This site poses a problem of mixed charge. Arginines and lysines lie close to aspartates and glutamates, with tyrosines and histidines among them, so a charged side chain that suits one neighbor may repel the next. The target is a bacterial bifunctional (p)ppGpp synthetase/guanosine-3',5'-bis(diphosphate) 3'-pyrophosphohydrolase, or possibly one domain of it.

Target sequence: MDTLVKKARDFAEKAHADQKYGMCPYLRHLEDVAAIAAQHGPEAMAISFLHDVLEDVKGCSLEQLEEQFGHKIAKCVAICTDELGETRMERKQRTNLKMAAVSGEWEVALVVKAADRLANVRESARSALLDPGNKHLPRYRTEHPEFRKAAHRPGLCDAIWEELDRLLA

Starting 76-residue minibinder: MTEFERLRLRLLQRAIEAEDEDAFEDAFVVLVRNSDYLHYPNDDHLDSGSFPLPEFAELYEEAKAVFEAAQAERAQ

The predicted pose of the binder on its target:
């Protein structure tokens, strides 16, 4: 395992502690996101492991990430972090506005955000087979046009977007 | 009264008031996020129907039952 990736994985494991994703340790979800992002290199994998620490862990700060991983990774994690808001719609809308402004070297954050959505959509699709009344896949389907408009960049991670488009059709 | 018991009472009140499941879930996310607890659920955790800590799973189920009872009463 690449040294940067191992450092990010170890940091995220400690920060998320006993947090779960379904019945599994949260690290399992982070590993799924990193695996989707793996062909984009060790930086994308590291950001994948770190992408929820600012959102989920009150004690984790942007300054701490910058000290441990540098400015680029810290800023990319901030881009992946949902904005605050009273409603899911407001939180997603504000996050989409942030992502729409992302360009250049920061676009690796958009790769990670797409990988994270794909990991979640894959899990929701699997869960929907077991519980057809589950409303999570329909929520992702409803959100997909605006999420795609904000985060998709032609040529960046087309395989991720192709699968998202197919799963959410 | 403990911080958790205060959170519980506020969530149960919001569950009674919530117009629909989305409003109920938004209340849960906001109240837990504004508390002193670490490792609270995000939107994706609620999407998967899972919770990071057993006491939050129990709280969610209790509040969900209150929400559903309030919805049924309004339908009468």
């Amino acid at each position: 395992m690449d040294t940067l990736v191992k450092k990010a994985r170890d940091f995220a494991e400690k920060a998320h502690a006993d947090q779960k994703y379904g019945m599994c340790p949260y690290l399992r979800h982070l590993e799924d996101v990193a695996a989707i992002a793996a062909q984009h290199g060790p930086e994308a994998m590291a950001i994948s492991f770190l992408h929820d620490v600012l959102e989920d862990v009150k004690g984790c700060s942007l300054e701490q990430l910058e000290e441990q991983f540098g400015h680029k990774i810290a800023k990319c994690v901030a881009i992946c972090t949902d904005e605050l808001g009273e409603t899911r719609m407001e939180r997603k809308q504000r996050t989409n506005l942030k992502m729409a402004a992302v360009s250049g070297e920061w676009e690796v954050a958009l790769v990670v955000k797409a990988a994270d959505r794909l990991a979640n959509v894959r899990e929701s699709a699997r869960s929907a087979l077991l519980d057809p009344g589950n409303k999570h896949l329909p929520r992702y389907r409803t959100e997909h046009p605006e999420f795609r408009k904000a985060a998709h960049r032609p040529g960046l991670c087309d395989a991720i977007w192709e699968e998202l488009d197919r799963l959410l059709a | 009264m403990t911080e958790f018991e205060r959170l519980r009472l506020r969530l149960l009140q919001r569950a009674i008031e919530a117009e629909d499941e989305d409003a109920f879930e938004d209340a849960f996310v906001v109240l837990v996020r504004n508390s002193d607890y670490l490792h609270y659920p995000n939107d994706d955790h609620l999407d998967s129907g899972s919770f990071p800590l057993p006491e939050f799973a129990e709280l969610y189920e209790e509040a969900k039952a209150v929400f559903e009872a309030a919805q049924a009463e309004r339908a009468q």

The binder meets the site through helix 2, helix 3 and the adjoining loops. Each variant edits the working design, the best so far, and is compared with it. All structures and effects come from computed models, and none is confirmed by experiment.

## Variant 1

The edits are D22I/D36R/D43E. Binder D22 forms salt bridges with target K135 and R139, loop residue D36 grazes target K58, and D43 pairs with target R91 while resting against R88 and K92.

The variant ranks far lower, with no reliable placement on the target. Removing two carboxylates near basic residues may contribute, but the edits cannot be separated.

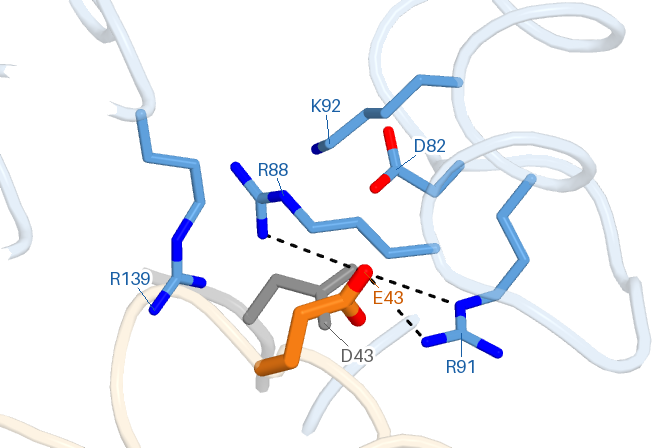
D43E near target D82, R88, R91 and K92, with the old side chain gray, the new one orange and target residues blue. Throughout, dashed lines are the polar contacts of just the one model drawn; the text counts only contacts that most of the models share.

## Variant 2

D22P/L38W/N42D replaces the helix 2 aspartate that reaches target K135 and R139, a loop leucine that brushes target K58 and G59, and an asparagine hydrogen-bonded to target D56.

It is predicted to bind much worse, and its pose is uncertain. Proline cannot form salt bridges, and D42 would put negative charge beside target E55 and D56; either could be costly.

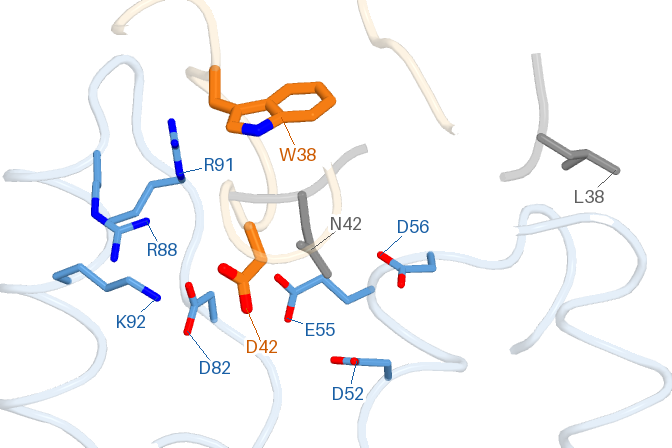
N42D and L38W, with target E55, D56, D82 and R91.

## Variant 3

In V29E/D44H/D47W, binder V29 starts at the edge of target R91, and D44 hydrogen-bonds to target N120 near the like-charged D116. D47, in helix 3, pairs with target R88 and R139 and hydrogen-bonds to Y140.

The variant underperforms badly in silico and finds no dependable pose. One plausible cause is a bulky, neutral indole where a small anion joins two arginines.

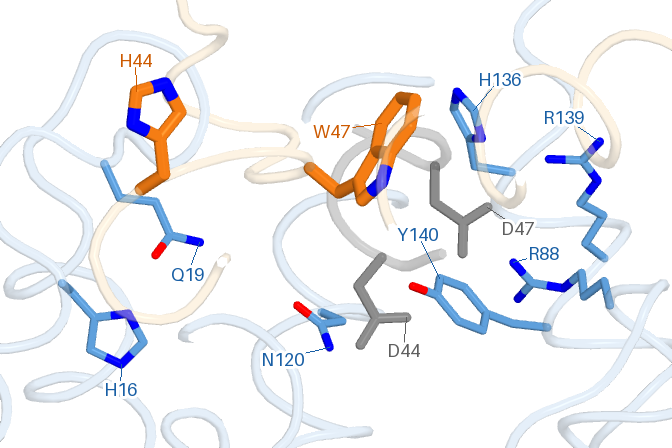
D44H and D47W laid onto the earlier design's pose, with target R88, N120, R139 and Y140.

## Variant 4

D22N/D26G/D43E alters three aspartates. Binder D22 pairs with target K135 and R139, and both D26 and D43 with target R91. D26 also hydrogen-bonds to the target backbone at R88.

The combination is predicted to be very harmful, leaving the binding mode unresolved. Asparagine keeps aspartate's shape without its charge and glycine keeps neither, which probably weakens the match to the basic patch.

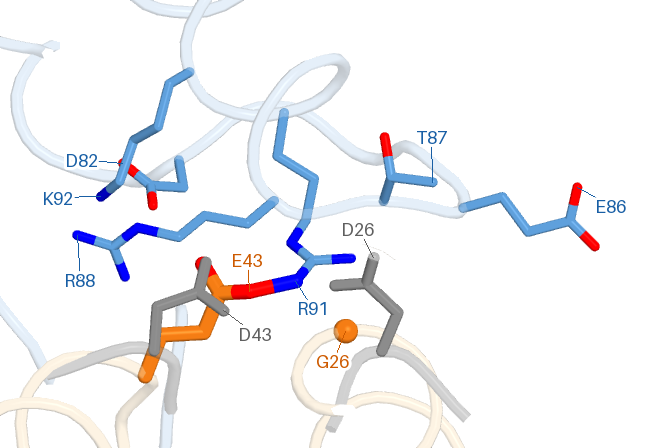
D43E and D26G, with target T87, R88, R91 and K92.

## Variant 5

Next is D36L/N42G/L46Q. Binder D36 lightly touches target K58, N42 lies against target E55 and bonds to D56, and L46 uses its backbone to bond to target H136.

This ranks far below the working design, and the model cannot place it with confidence. Losing the N42 amide and loosening the loop with glycine are possible reasons.

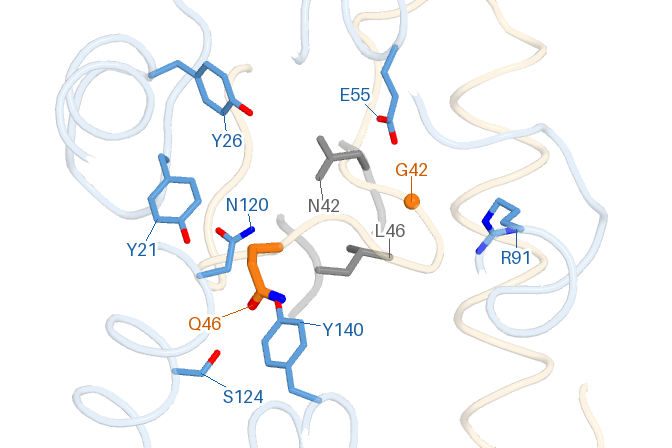
L46Q and N42G laid onto the earlier design's pose, with target Y21, E55, N120 and Y140.

## Variant 6

E21K/L46Y/D47Q changes the binder glutamate paired with target K135, the leucine whose backbone meets target H136, and the aspartate between target R88 and R139.

Predicted binding is worse, with no trustworthy pose. A lysine facing K135 and a neutral amide facing two arginines would both erode charge complementarity.

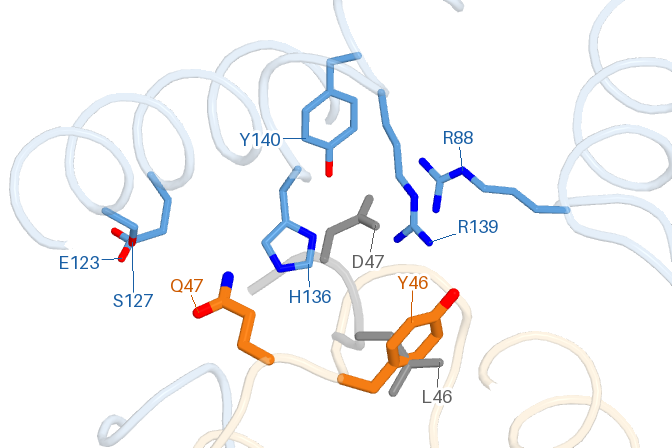
D47Q and L46Y laid onto the earlier design's pose, with target R88, H136, R139 and Y140.

## Variant 7

The edits are D26Y/R33K/Y40W. In helix 2, binder D26 pairs with target R91, and R33 with target E55. In the loop, Y40 rests on target K58.

The variant ranks much lower and has no settled pose. Tyrosine cannot reproduce the salt bridge at binder position 26, making that edit a suspect, though it is not tested alone.

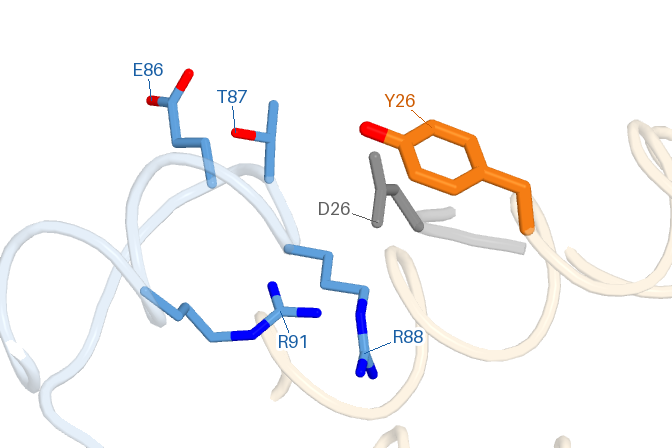
D26Y, with target E86, T87, R88 and R91.

## Variant 8

Y37F/L38P/S48Q changes three residues with only glancing contacts: binder Y37 with target K58, L38 with target K58 and G59, and S48 with target G22 and H136.

It outperforms the starting sequence in silico and becomes the working design. Binder Q48 lies against target Y21 and E123 and hydrogen-bonds to S124, Y140 and the N120 backbone. P38 makes a backbone hydrogen bond with target K58, while F37 remains peripheral. Glutamine seems to reach polar partners that serine cannot, and proline may steady the loop, but the gain belongs to the set.

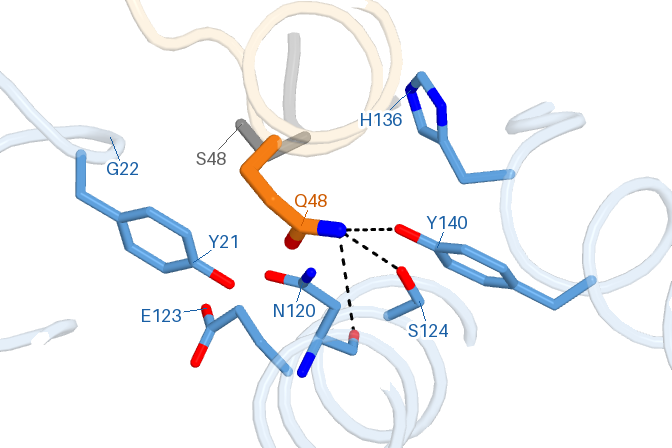
S48Q, with target Y21, N120, E123, S124 and Y140.

## Variant 9

In Y40H/D43T, binder Y40 begins against target K58, with a backbone bond to D56. D43 pairs with target R91 and leans on R88 and K92, despite the nearby acidic D82.

The pair is predicted to be harmful. H40 keeps the tyrosine's contacts, but T43 retains only a backbone bond to target R88. The missing salt bridge and packing are the likelier cause.

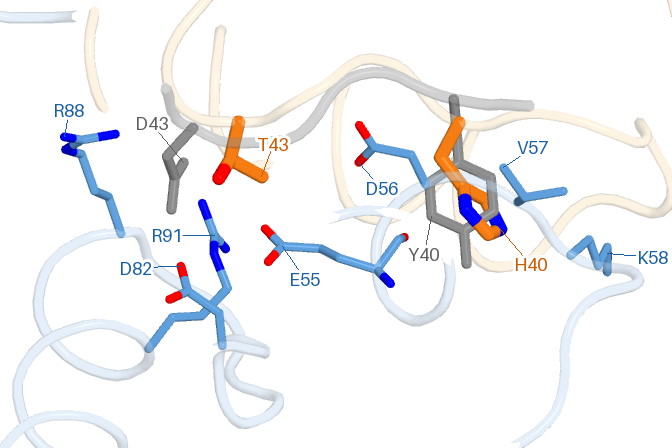
Y40H and D43T, with target D56, K58, R88 and R91.

## Variant 10

D22L/E25M/D47N neutralizes three binder acids that all pair with target R139. D22 also reaches target K135, and D47 target R88.

The variant is predicted to bind far worse. L22 rests on R139, M25 hardly reaches it, and N47 hydrogen-bonds to target H136 and R139. All their salt bridges are gone, suggesting that neutral contacts are a poor substitute around this arginine.

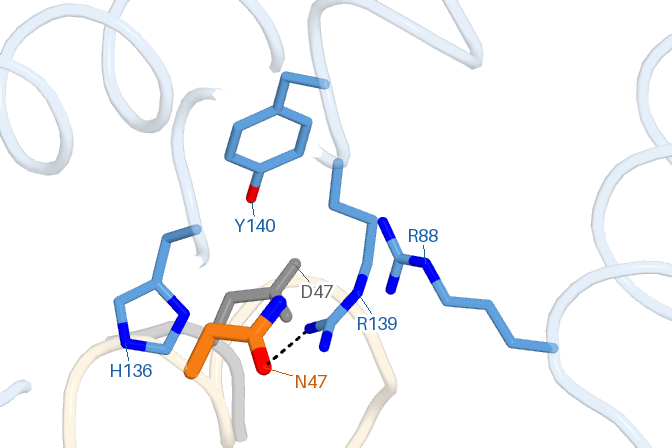
D47N, with target R88, H136, R139 and Y140.

## Variant 11

D26E/H39Y lengthens the binder acid that meets target T87, R88 and R91, and enlarges the loop histidine lying against target H16 and V57.

It ranks far lower, with no credible pose. Net charge is essentially unchanged, so fit is the probable issue, at either position or both.

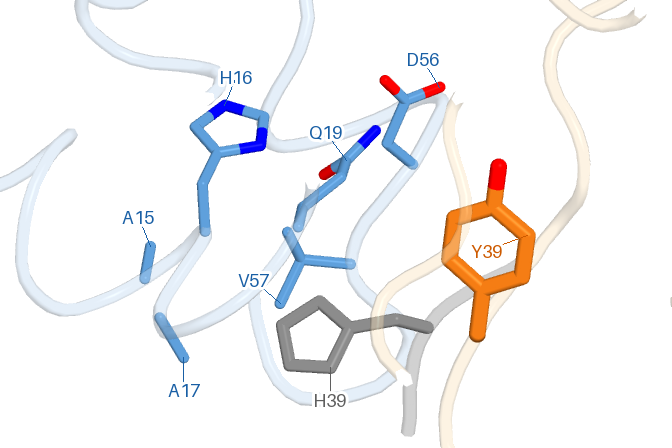
H39Y, with target H16, Q19, D56 and V57.

## Variant 12

R33M/D43L makes two charged positions hydrophobic. Binder R33 now lies on target L84, near the like-charged R91 with which binder D43 pairs.

The variant underperforms in silico. M33 only skims target K58 and L84, and L43 skims target E55 and R88. Removing the like-charge encounters apparently fails to repay the lost salt bridge and packing.

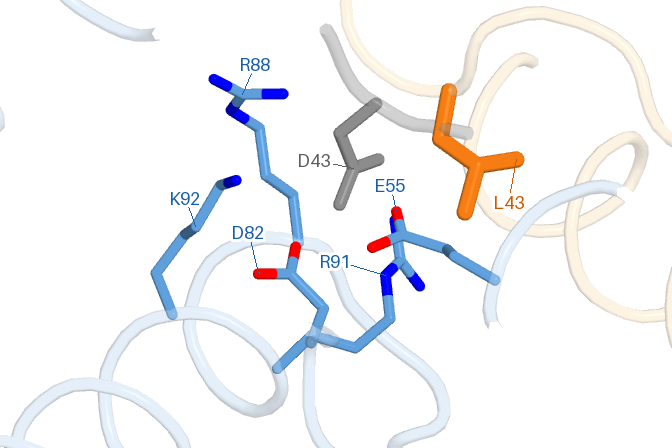
D43L, with target D82, R88, R91 and K92.

## Variant 13

The edits are E25F/F37L/D43Q. Binder E25 pairs with target R139, F37 grazes target K58, and D43 pairs with target R91.

Together they are predicted to be strongly harmful. F25 has no lasting target contact, L37 gains a backbone bond to target K58, and Q43 hydrogen-bonds to target D82 and R91. The new hydrogen bonds seem insufficient to replace two salt bridges.

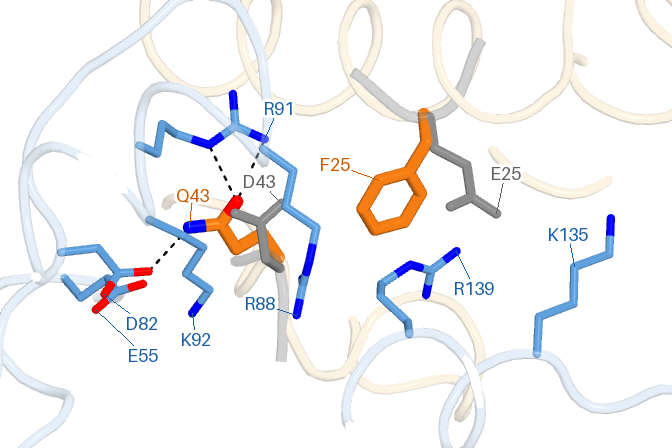
D43Q and E25F, with target D82, R88, R91 and R139.

## Variant 14

In D36R/F37V/H45R, binder D36 now has a salt bridge with target K58, which F37 brushes. H45, in helix 3, hydrogen-bonds to target Q19 and D56 and rests on Y26.

This variant ranks lower. R45 pairs with target D52 and bonds to Y26 but gives up Q19 and D56, while R36 and V37 make little contact with K58. The new salt bridge may not cover those losses, or the cost of placing arginine near lysine.

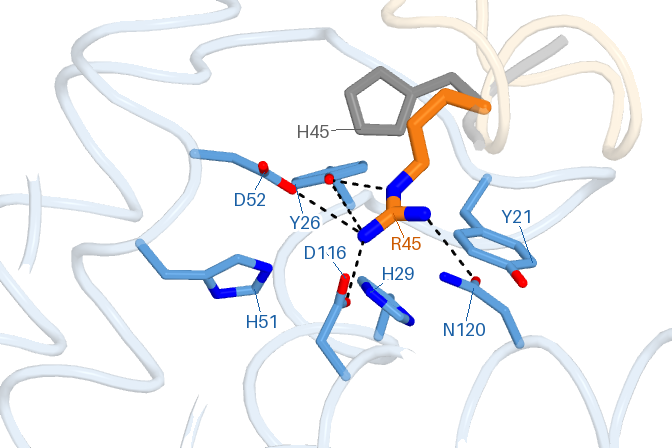
H45R, with target Y21, Y26, D52 and D116.

## Variant 15

F4L/P41V edits binder F4, in helix 1, and P41, in the loop before helix 3. Neither makes a persistent contact with the target.

The variant is predicted to bind far better and becomes the working design. The new residues also stay clear of the target, so direct contacts do not explain the gain. Elsewhere, binder E25 adds a salt bridge with target K135, and the V32 and R33 backbones bond to target K58, while a few contacts, including the D36 salt bridge, disappear. Altered binder packing or loop geometry may be responsible.

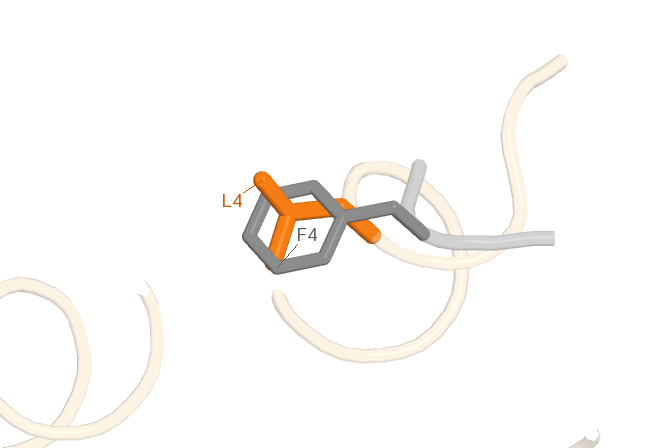
F4L, with no target residue close enough to be drawn.

## Variant 16

Y40F/D47G removes the hydroxyl from binder Y40, which now lies along target E55 through K58, and the side chain from D47, which pairs with target R88 and R139.

It ranks below the working design. F40 preserves the tyrosine's contacts, whereas G47 keeps only its backbone bond to target H136. That points to the lost carboxylate as the likely cost.

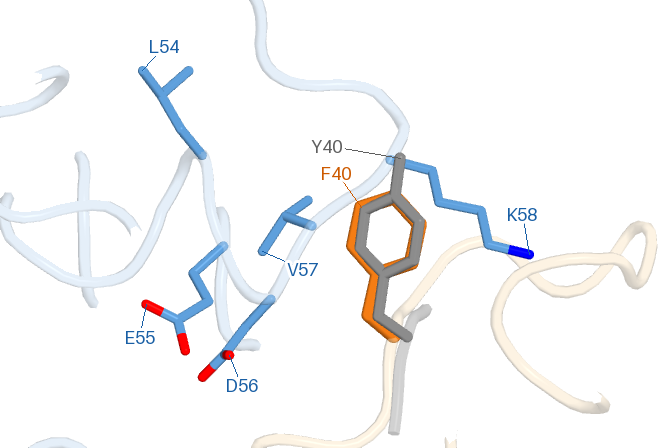
Y40F, with target E55, D56, V57 and K58.

## Variant 17

The edits are D22E/R33W/Q48L. Binder D22 pairs with target K135 and R139, R33 now pairs with target E86 and bonds to the G85 backbone, and Q48 hydrogen-bonds to target Y21, S124 and Y140.

In silico, the variant underperforms by a wide margin. E22 loses steady contact despite keeping its charge, and W33 only rests on target L84. L48 lies against target Y21 and E123 without any side-chain hydrogen bonds. Polar contacts vanish at all three positions, and each loss may contribute.

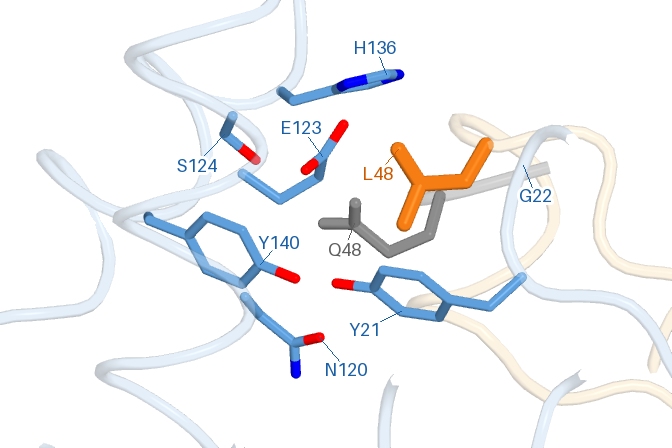
Q48L, with target Y21, E123, S124 and Y140.

## Variant 18

E21L/Y40W replaces the binder glutamate paired with target K135 and the tyrosine lying along target E55 through K58.

The edits are predicted to be harmless, ranking about level, and are not carried forward. L21 just grazes target K135 and R139, while W40 keeps the tyrosine's contacts. The E21 salt bridge appears dispensable here, and the drop in variant 7 more likely arises from the edits accompanying Y40W.

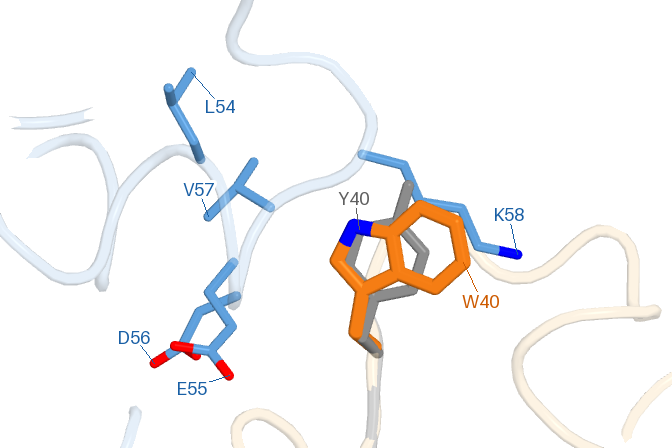
Y40W, with target E55, D56, V57 and K58.

## What the target wants

The best design is variant 15, carrying F4L/Y37F/L38P/P41V/S48Q. It ranks far higher than the start and has a confidently modelled interface.

Final sequence: MTELERLRLRLLQRAIEAEDEDAFEDAFVVLVRNSDFPHYVNDDHLDQGSFPLPEFAELYEEAKAVFEAAQAERAQ

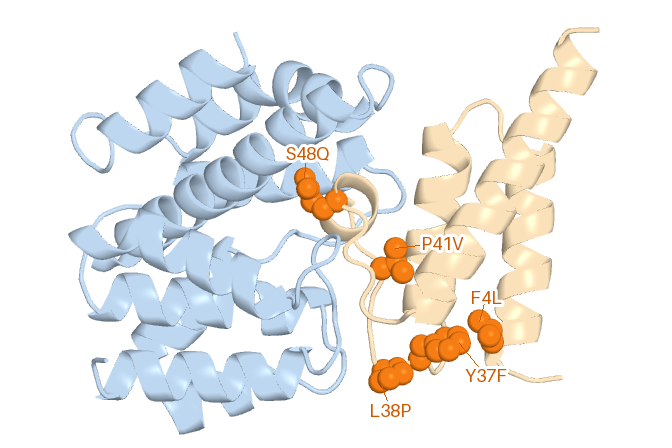
The whole final complex, with the target pale blue, the binder pale orange and side chains that differ from the start as orange spheres.

The predictions favor acids facing the target's basic patch: binder D22 and E25 toward K135 and R139, D26 toward R91, D43 toward R88 and R91, and D47 toward R88 and R139. Every variant that changes one of them ranks lower, including those with glutamate in place of aspartate, although each also carries other edits.

Around that patch, the models favor polar side chains with suitable reach: binder R33 toward target E86, N42 toward E55 and D56, H45 toward Q19 and D56, and Q48 toward Y21, S124 and Y140. The binder loop meets target K58 largely through backbone bonds, with an aromatic ring at position 40 whose identity seems flexible. P38 belongs to one favored set of edits, and L4 and V41 to another, so positions away from the target deserve attention too.

The predictions argue against neutralizing the central acids, lengthening the aspartates, or trading hydrogen-bonding side chains for hydrophobic bulk. Binder position 21 appears more forgiving, at least toward leucine.